The target is a TetR-family transcriptional regulator from Actinomycetes, possibly a single domain of it: MESGVDAPVREIAARAGVGMGTVYRHFPTRADLVVAVFRHQVEECAEAGPRLLADTDSPLSALRRWIDLFVDFLVTKHGLAHSVQPESSGFSALHTFFLDRLLPVAGELLDAAVEAGEVRTGIQPYELMRGIGNLCIASDEDPRYDPRRLIGLLLEGIRQPQAS

The starting design is a 69-residue minibinder: SVEEEVAALEASMIGASSSEIKRIYFKIAMVLAKEVLRRMDEGEDEDEEEIAKLVSMAQQYLSLGFNLP

Co-folded model of the target and the binder:
């Protein structure tokens, strides 16, 4: 049995030859590297939005599932940022990249939920994403704090009250 | 070492729930990303092929975790 990271990681790398199009070509800055590490996850999150919306009877349900994926990304990103010295704008560049890529997707899901009568009007996609991001801050440092539970309450709060 | 850290995390997946495996994949990705950043900061990034391997592995572990329920 091979030891160390080469054995299990080599197996992962070989398997991913299909899904992994990212190649280390040139990382002149920490920002370029940080963006490169997360690029594929951000793209997968973005692509999941339309698929979730197409596969459901409820756009709000698609939005909720999509937000779980967005939170996965945020928690991972914050974990890396917390573990390294904050000496560069690498995470600022990532912030810009993921907003540019994800904000239209959040808007599409939110608009669909409003059109279906599930979500109240007046909720801006950026405000929602920023609020969720704020709830995720330092979530990996306190085992008594579960941001996903509060995010769930937030999403109940934006629902359009149902006429009975 | 990075190799030892990843191996320990891989071993901890034995018998773990799907949500635990998801978190472990994310942790492995972060261990790999931190190592690349450390090498860049300390000027130990001259082996571009090794750096590319570490980045690719980090991306793959992120994708594995992302695709678990």
């Amino acid at each position: 049995m091979e030891s160390g990271v080469d054995a299990p990681v080599r197996e992962i790398a070989a398997r991913a030859g299909v899904g992994m199009g990212t190649v280390y070509r040139h990382f002149p800055t920490r920002a370029d590297l940080v963006v490169a590490v997360f690029r594929h996850q951000v793209e997968e999150c973005a692509e999941a939005g339309p698929r979730l919306l197409a596969d459901t009877d409820s756009p709000l349900s698609a939005l909720r599932r999509w937000i779980d994926l967005f939170v996965d990304f945020l928690v991972t990103k914050h974990g890396l940022a917390h573990s390294v010295q904050p000496e560069s704008s690498g995470f600022s560049a990532l912030h810009t990249f993921f907003l540019d890529r994800l904000l239209p997707v959040a808007g599409e899901l939110l608009d669909a939920a409003v059109e279906a009568g599930e979500v109240r009007t007046g909720i801006q996609p950026y405000e929602l994403m920023r609020g969720i991001g704020n709830l995720c801050i330092a979530s990996d440092e306190d085992p008594r704090y579960d941001p996903r539970r509060l995010i769930g309450l937030l999403l109940e709060g934006i629902r359009q009250p149902q006429a009975s | 070492s990075v190799e030892e850290e990843v191996a320990a995390l891989e071993a901890s997946m034995i018998g773990a729930s799907s949500s635990e495996i998801k978190r472990i994949y994310f942790k492995i990705a972060m261990v790999l990303a931190k190592e690349v950043l450390r090498r860049m900061d300390e000027g130990e990034d001259e082996d571009e092929e090794e750096i590319a391997k570490l980045v690719s592995m980090a991306q793959q572990y992120l994708s594995l975790g992302f695709n678990l329920p």

The site is mostly helical. Target residues L33, V37, F38, T76 and L80 form a largely nonpolar surface, bordered by the charged R30, E44 and D72 and by a loop running from G21 to T29. The binder meets it mainly with helices 2 and 3. All structures and outcomes here are computed rather than measured, with each effect coming from a comparison of predicted interfaces.

## Design 1: K34L

K34L, in binder helix 2, is predicted to bind far worse than the start. The lysine lies against target L80, S83 and V84, whereas the leucine variant cannot be placed reliably on the target. Leucine would seem to suit these neighbours, so the contacts do not explain the loss. The start remains the working design.

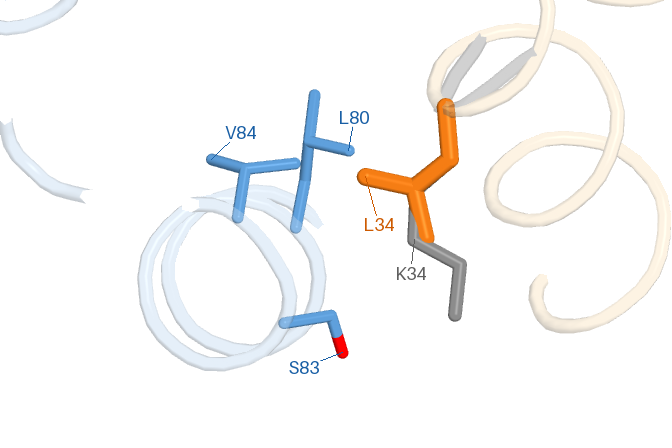
K34L overlaid on the earlier pose near target L80, S83 and V84, with the old side chain gray, the new one orange and target residues blue. Only one of the repeated predictions is pictured each time, with dashes for its possible hydrogen bonds; the discussion ignores those that don't recur across predictions.

## Design 2: K34A and E44L

Together, K34A and E44L outperform the start in silico and give the new working design. Alanine only grazes target L80, S83 and V84, and binder loop position 44 has no lasting contact before or after. Elsewhere, binder E48 gains a hydrogen bond to target H26, and binder E49 and K53 reach target M20. The binder may settle differently, but neither mutation can be credited alone.

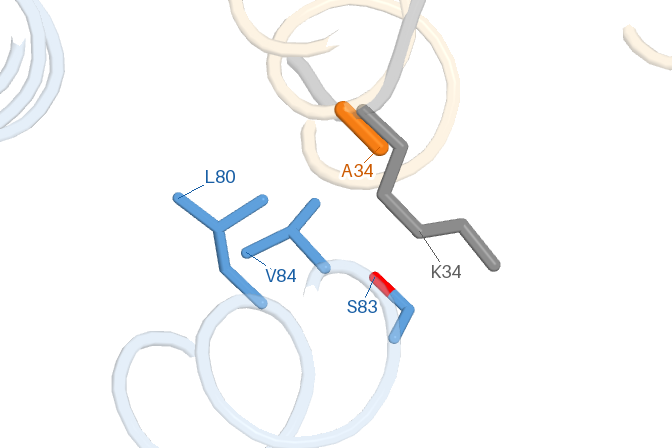
K34A beside target L80, S83 and V84.

## Design 3: K22I

The helix 2 mutation K22I underperforms the working design by a wide margin in silico and is dropped. Lysine forms a salt bridge with target D72, which isoleucine cannot do, and the variant has no dependable binding mode. The charge pair probably helps position the helix.

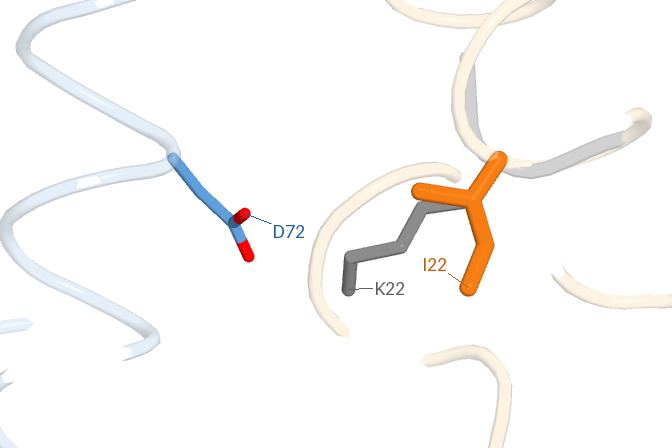
K22I overlaid on the earlier pose, with target D72.

## Design 4: Q59M and L62V

With Q59M and L62V in helix 3, predicted binding is far worse, and neither is kept. Binder Q59 hydrogen-bonds to the backbone of target A36 and touches target V37, while binder L62 rests on target V37, F38 and T76. The variant's placement is uncertain. Methionine lacks the amide and valine has less reach, so either could be responsible.

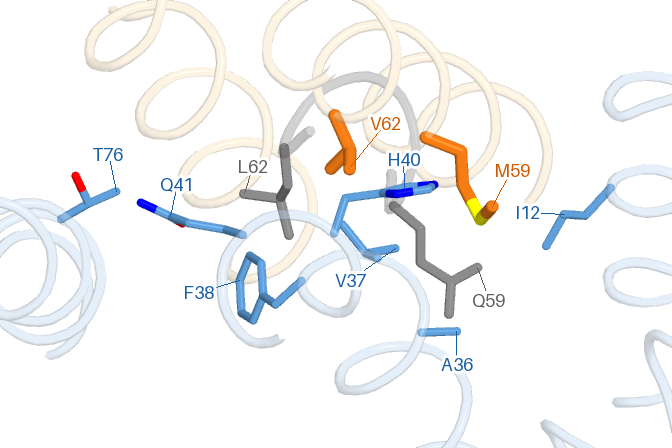
Q59M and L62V near target A36, V37, F38 and T76.

## Design 5: Y25N and L62N

Y25N in helix 2, paired with L62N, greatly underperforms in silico, leaving the working design unchanged. Binder Y25 only brushes target V5, whereas binder L62 sits on the nonpolar patch. No convincing complex emerges after mutation. A polar amide on that patch is the likelier cause, though the pair does not isolate it.

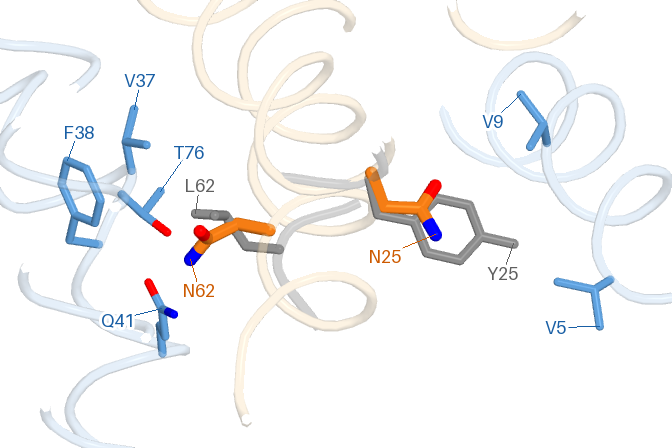
Y25N and L62N overlaid on the earlier pose near target V5, V37, F38 and T76.

## Design 6: E10L

E10L, in helix 1, is predicted to bind far worse and is set aside. The glutamate touches target V9, and with leucine the binder has no well-defined position. That contact offers no clear reason for so large an effect.

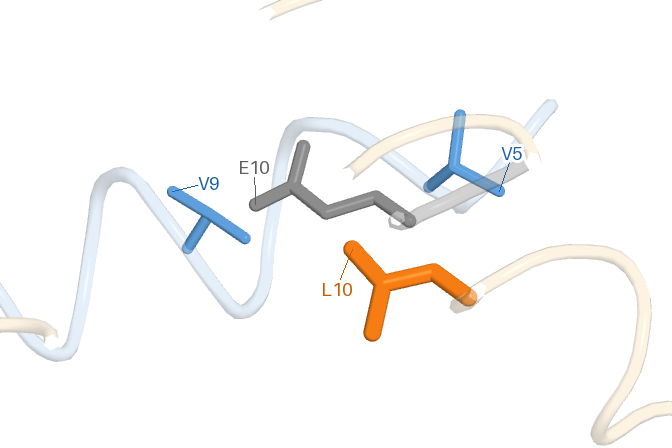
E10L with target V5 and V9.

## Design 7: Q60S and L62T

The helix 3 pair Q60S and L62T underperforms heavily in silico and is discarded. Binder Q60 leans on target I12 and binder L62 on target V37, F38 and T76, but the variant cannot be positioned reliably. Both replacements are shorter, and threonine adds polarity, so lost packing is a plausible cause.

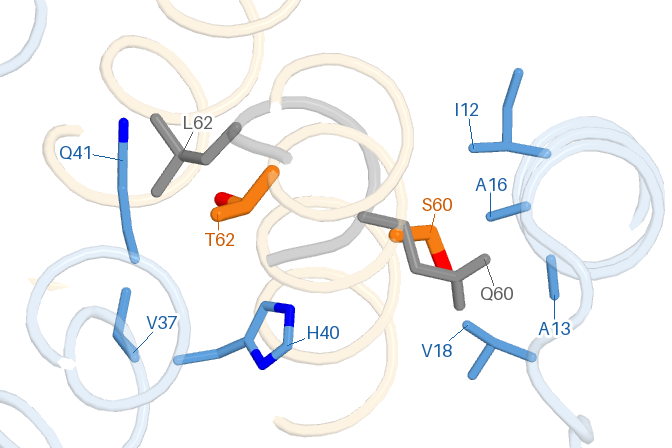
Q60S and L62T near target I12, V37, H40 and Q41.

## Design 8: M40F

M40F, late in helix 2, is predicted to bind better and joins the working design. Methionine contacts target F27, T29 and L33, while phenylalanine contacts T29, R30 and L33. Binder D41 also gains packing against target R30, and binder V55 against target A36. The rigid ring may fill this junction of target loop and helix more fully.

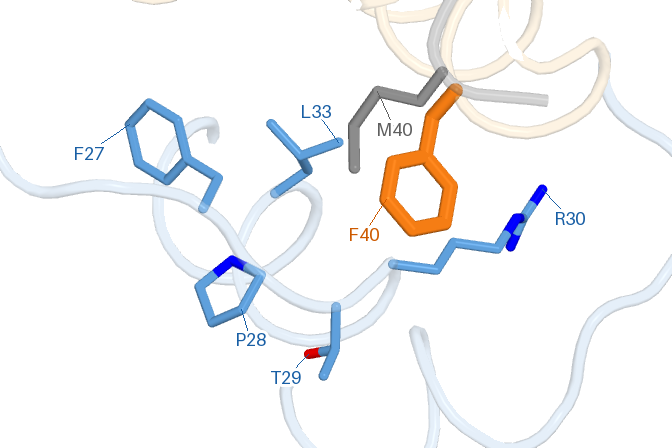
M40F among target F27, T29, R30 and L33.

## Design 9: M30I and L64I

Combining M30I in helix 2 with L64I in helix 3 outperforms the working design in silico, and both are carried forward. Binder I30 keeps the methionine's contacts with target T76 and G79 and adds L80. Binder position 64 loses its contact with target I12. Closer nonpolar packing at 30 could explain the gain, but that mutation is not tested alone.

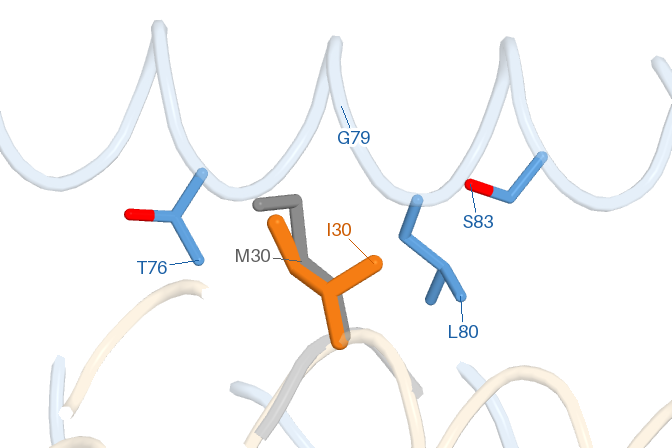
M30I with target T76, G79, L80 and S83.

## Design 10: V36A and F66M

Predicted binding improves with V36A in helix 2 and F66M in helix 3, and both enter the working design. Binder position 36 goes from resting on target L33 to skimming it. Binder M66 keeps the ring's contacts with target Q41, C45 and L69 but not E44. Binder F40 now reaches target F27, and binder V55 reaches target L33, suggesting that the slimmer pair lets other residues settle closer.

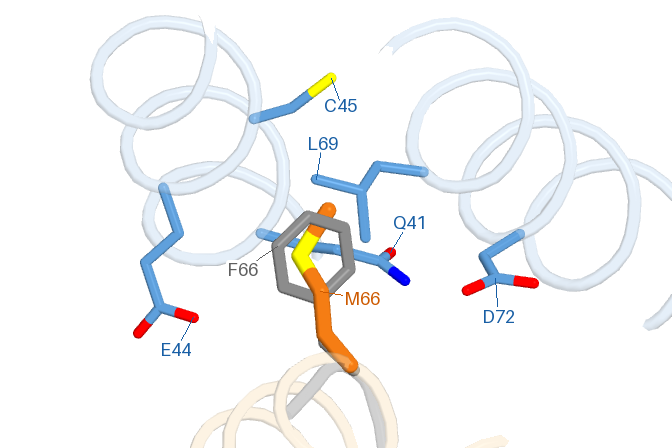
F66M near target Q41, E44, C45 and L69.

## Design 11: D45V and Q59Y

D45V and Q59Y, both in helix 3, are predicted to bind far worse and are not retained. Binder D45 touches target G21 and hydrogen-bonds to the backbone of target T22, while valine makes no persistent contact. Tyrosine meets target H40 but gives up the glutamine's backbone bond to target A36 and its contact with target V37. Either lost hydrogen bond could contribute.

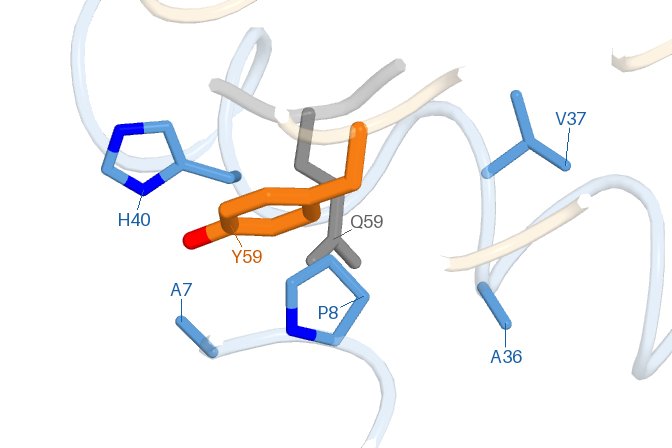
Q59Y with target A36, V37 and H40.

## Design 12: A34Y and D41E

In helix 2, A34Y with D41E strongly underperforms in silico, so the working design stands. Tyrosine lies against target S83 and V84, which alanine only grazes, and binder L37 loses touch with V84. Glutamate preserves the aspartate's packing and salt bridge with target R30. Crowding by tyrosine would fit the K34L result, although D41E cannot be excluded.

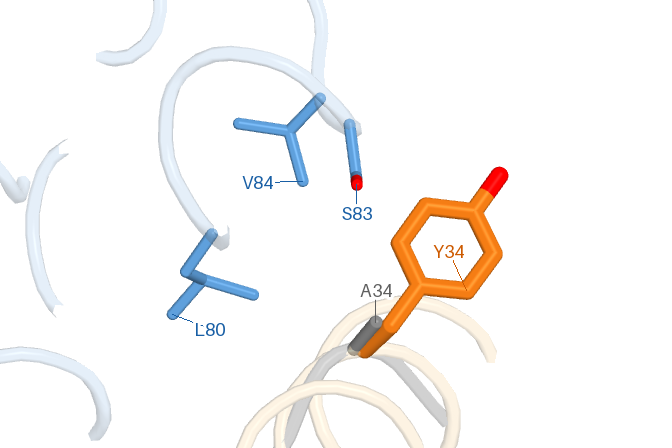
A34Y near target L80, S83 and V84, with the old binder overlaid on the new pose.

## Design 13: F26G

F26G, in helix 2, performs about the same in silico and is not adopted. The ring covers target D72 and T76, whereas glycine scarcely reaches T76. Binder D45 gains a salt bridge with target R25, which may offset the loss, or the ring may simply contribute little.

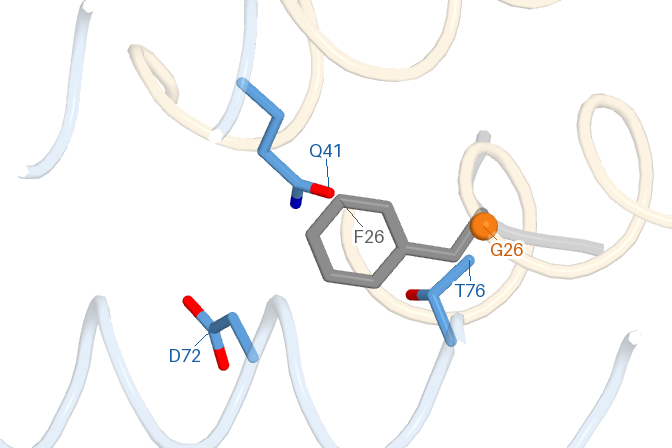
F26G with target Q41, D72 and T76.

## Design 14: L62Y

L62Y is predicted to bind worse, and leucine stays. Both side chains contact target V37, F38, Q41 and T76, so the partners alone do not explain the difference. The ring's shape or its hydroxyl may suit the patch less well.

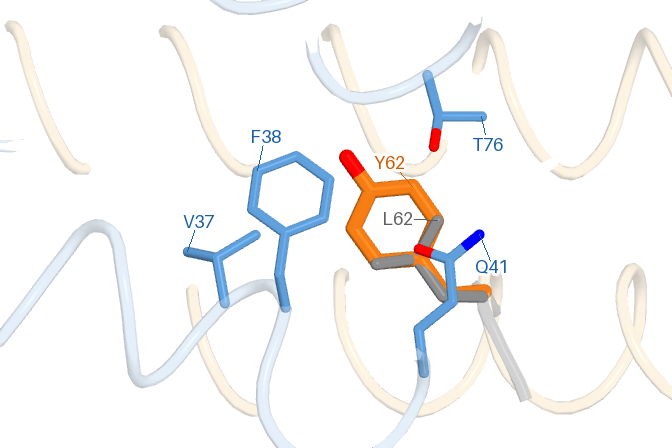
L62Y against target V37, F38, Q41 and T76.

## Design 15: L62K

L62K underperforms by a large margin in silico and is dropped. Leucine's fit against target V37, F38, Q41 and T76 gives way to a complex with no reliable arrangement. This probably reflects the cost of placing a charge on a mostly nonpolar surface.

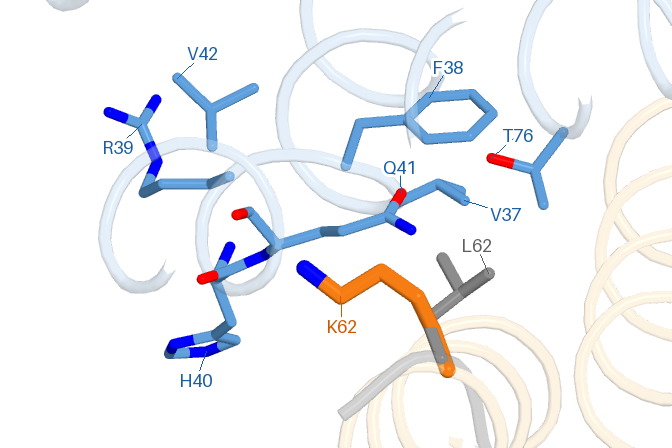
L62K overlaid on the earlier pose near target V37, F38, Q41 and T76.

## Design 16: F40Q and L62F

A design carrying F40Q and L62F is predicted to bind worse, and neither mutation is kept. Glutamine hydrogen-bonds to the backbone of target F27 and T29 and still touches L33, but loses the ring's packing against target R25, F27, T29 and R30. Binder D41 also stops packing against R30. Binder F62 keeps leucine's partners. Designs 8 and 14 suggest that both mutations could carry a cost.

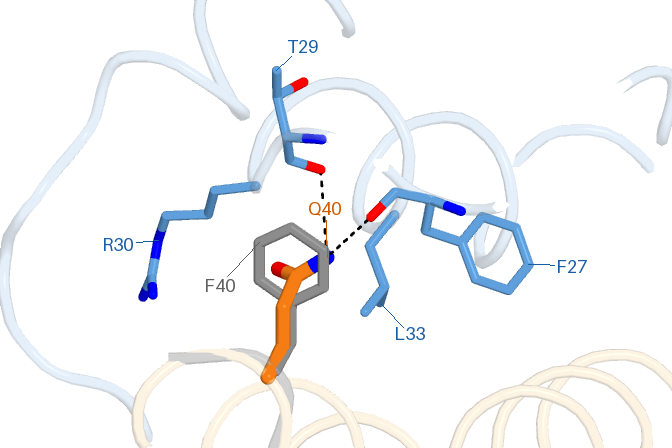
F40Q near target F27, T29, R30 and L33, with the old binder overlaid on the new pose.

## Design 17: E48D

E48D, in helix 3, leaves predicted binding essentially unchanged and is not taken forward. Both acids touch target R25 and hydrogen-bond to the backbone of target H26. Aspartate loses the salt bridge to R25 but adds packing and a hydrogen bond with H26, apparently an even trade.

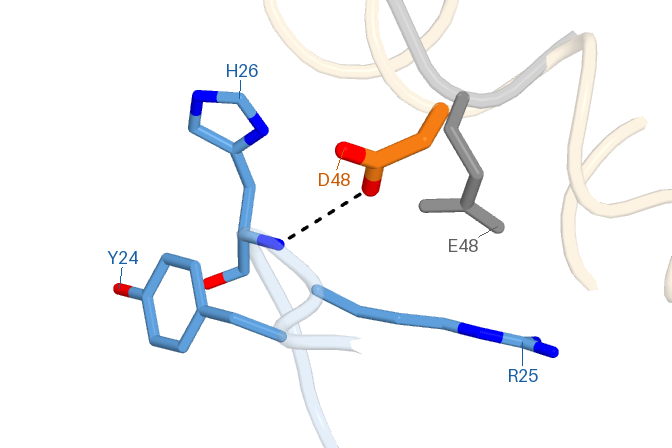
E48D with target Y24, R25 and H26.

## What the predictions favor

The best design overall is design 10, which carries M30I, K34A, V36A, M40F, E44L, L64I and F66M. Its interface is modelled with confidence, and it is predicted to bind far better than the start.

Final sequence: SVEEEVAALEASMIGASSSEIKRIYFKIAIVLAAEALRRFDEGLDEDEEEIAKLVSMAQQYLSIGMNLP

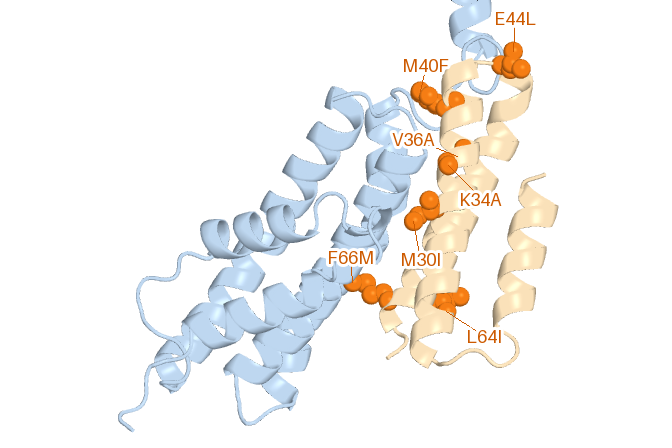
The final complex, with the target pale blue, the binder pale orange and side chains that differ from the start as orange spheres.

The predictions favor a nonpolar core with leucine at binder position 62, against target V37, F38, Q41 and T76, and phenylalanine at binder position 40, against the target loop and L33. Binder I30, A33, L37, V55 and M66 extend this core, with small alanines at 34 and 36. Support for I30, M66 and those alanines comes only from paired mutations.

Around the core, they favor polar anchors: binder K22 for target D72, an acid at binder 41 for target R30, and either acid at binder 48 for target R25 and H26. Binder D45 and Q59, which bond to the target backbone, are probably worth keeping, while the ring at binder 26 appears dispensable.

They disfavor isoleucine at binder 22, leucine at 10, and leucine or possibly tyrosine at 34. Above all, they argue against replacing binder L62: designs with an aromatic residue there are predicted to bind worse, and those with a smaller or charged one far worse, though several also carry a second mutation.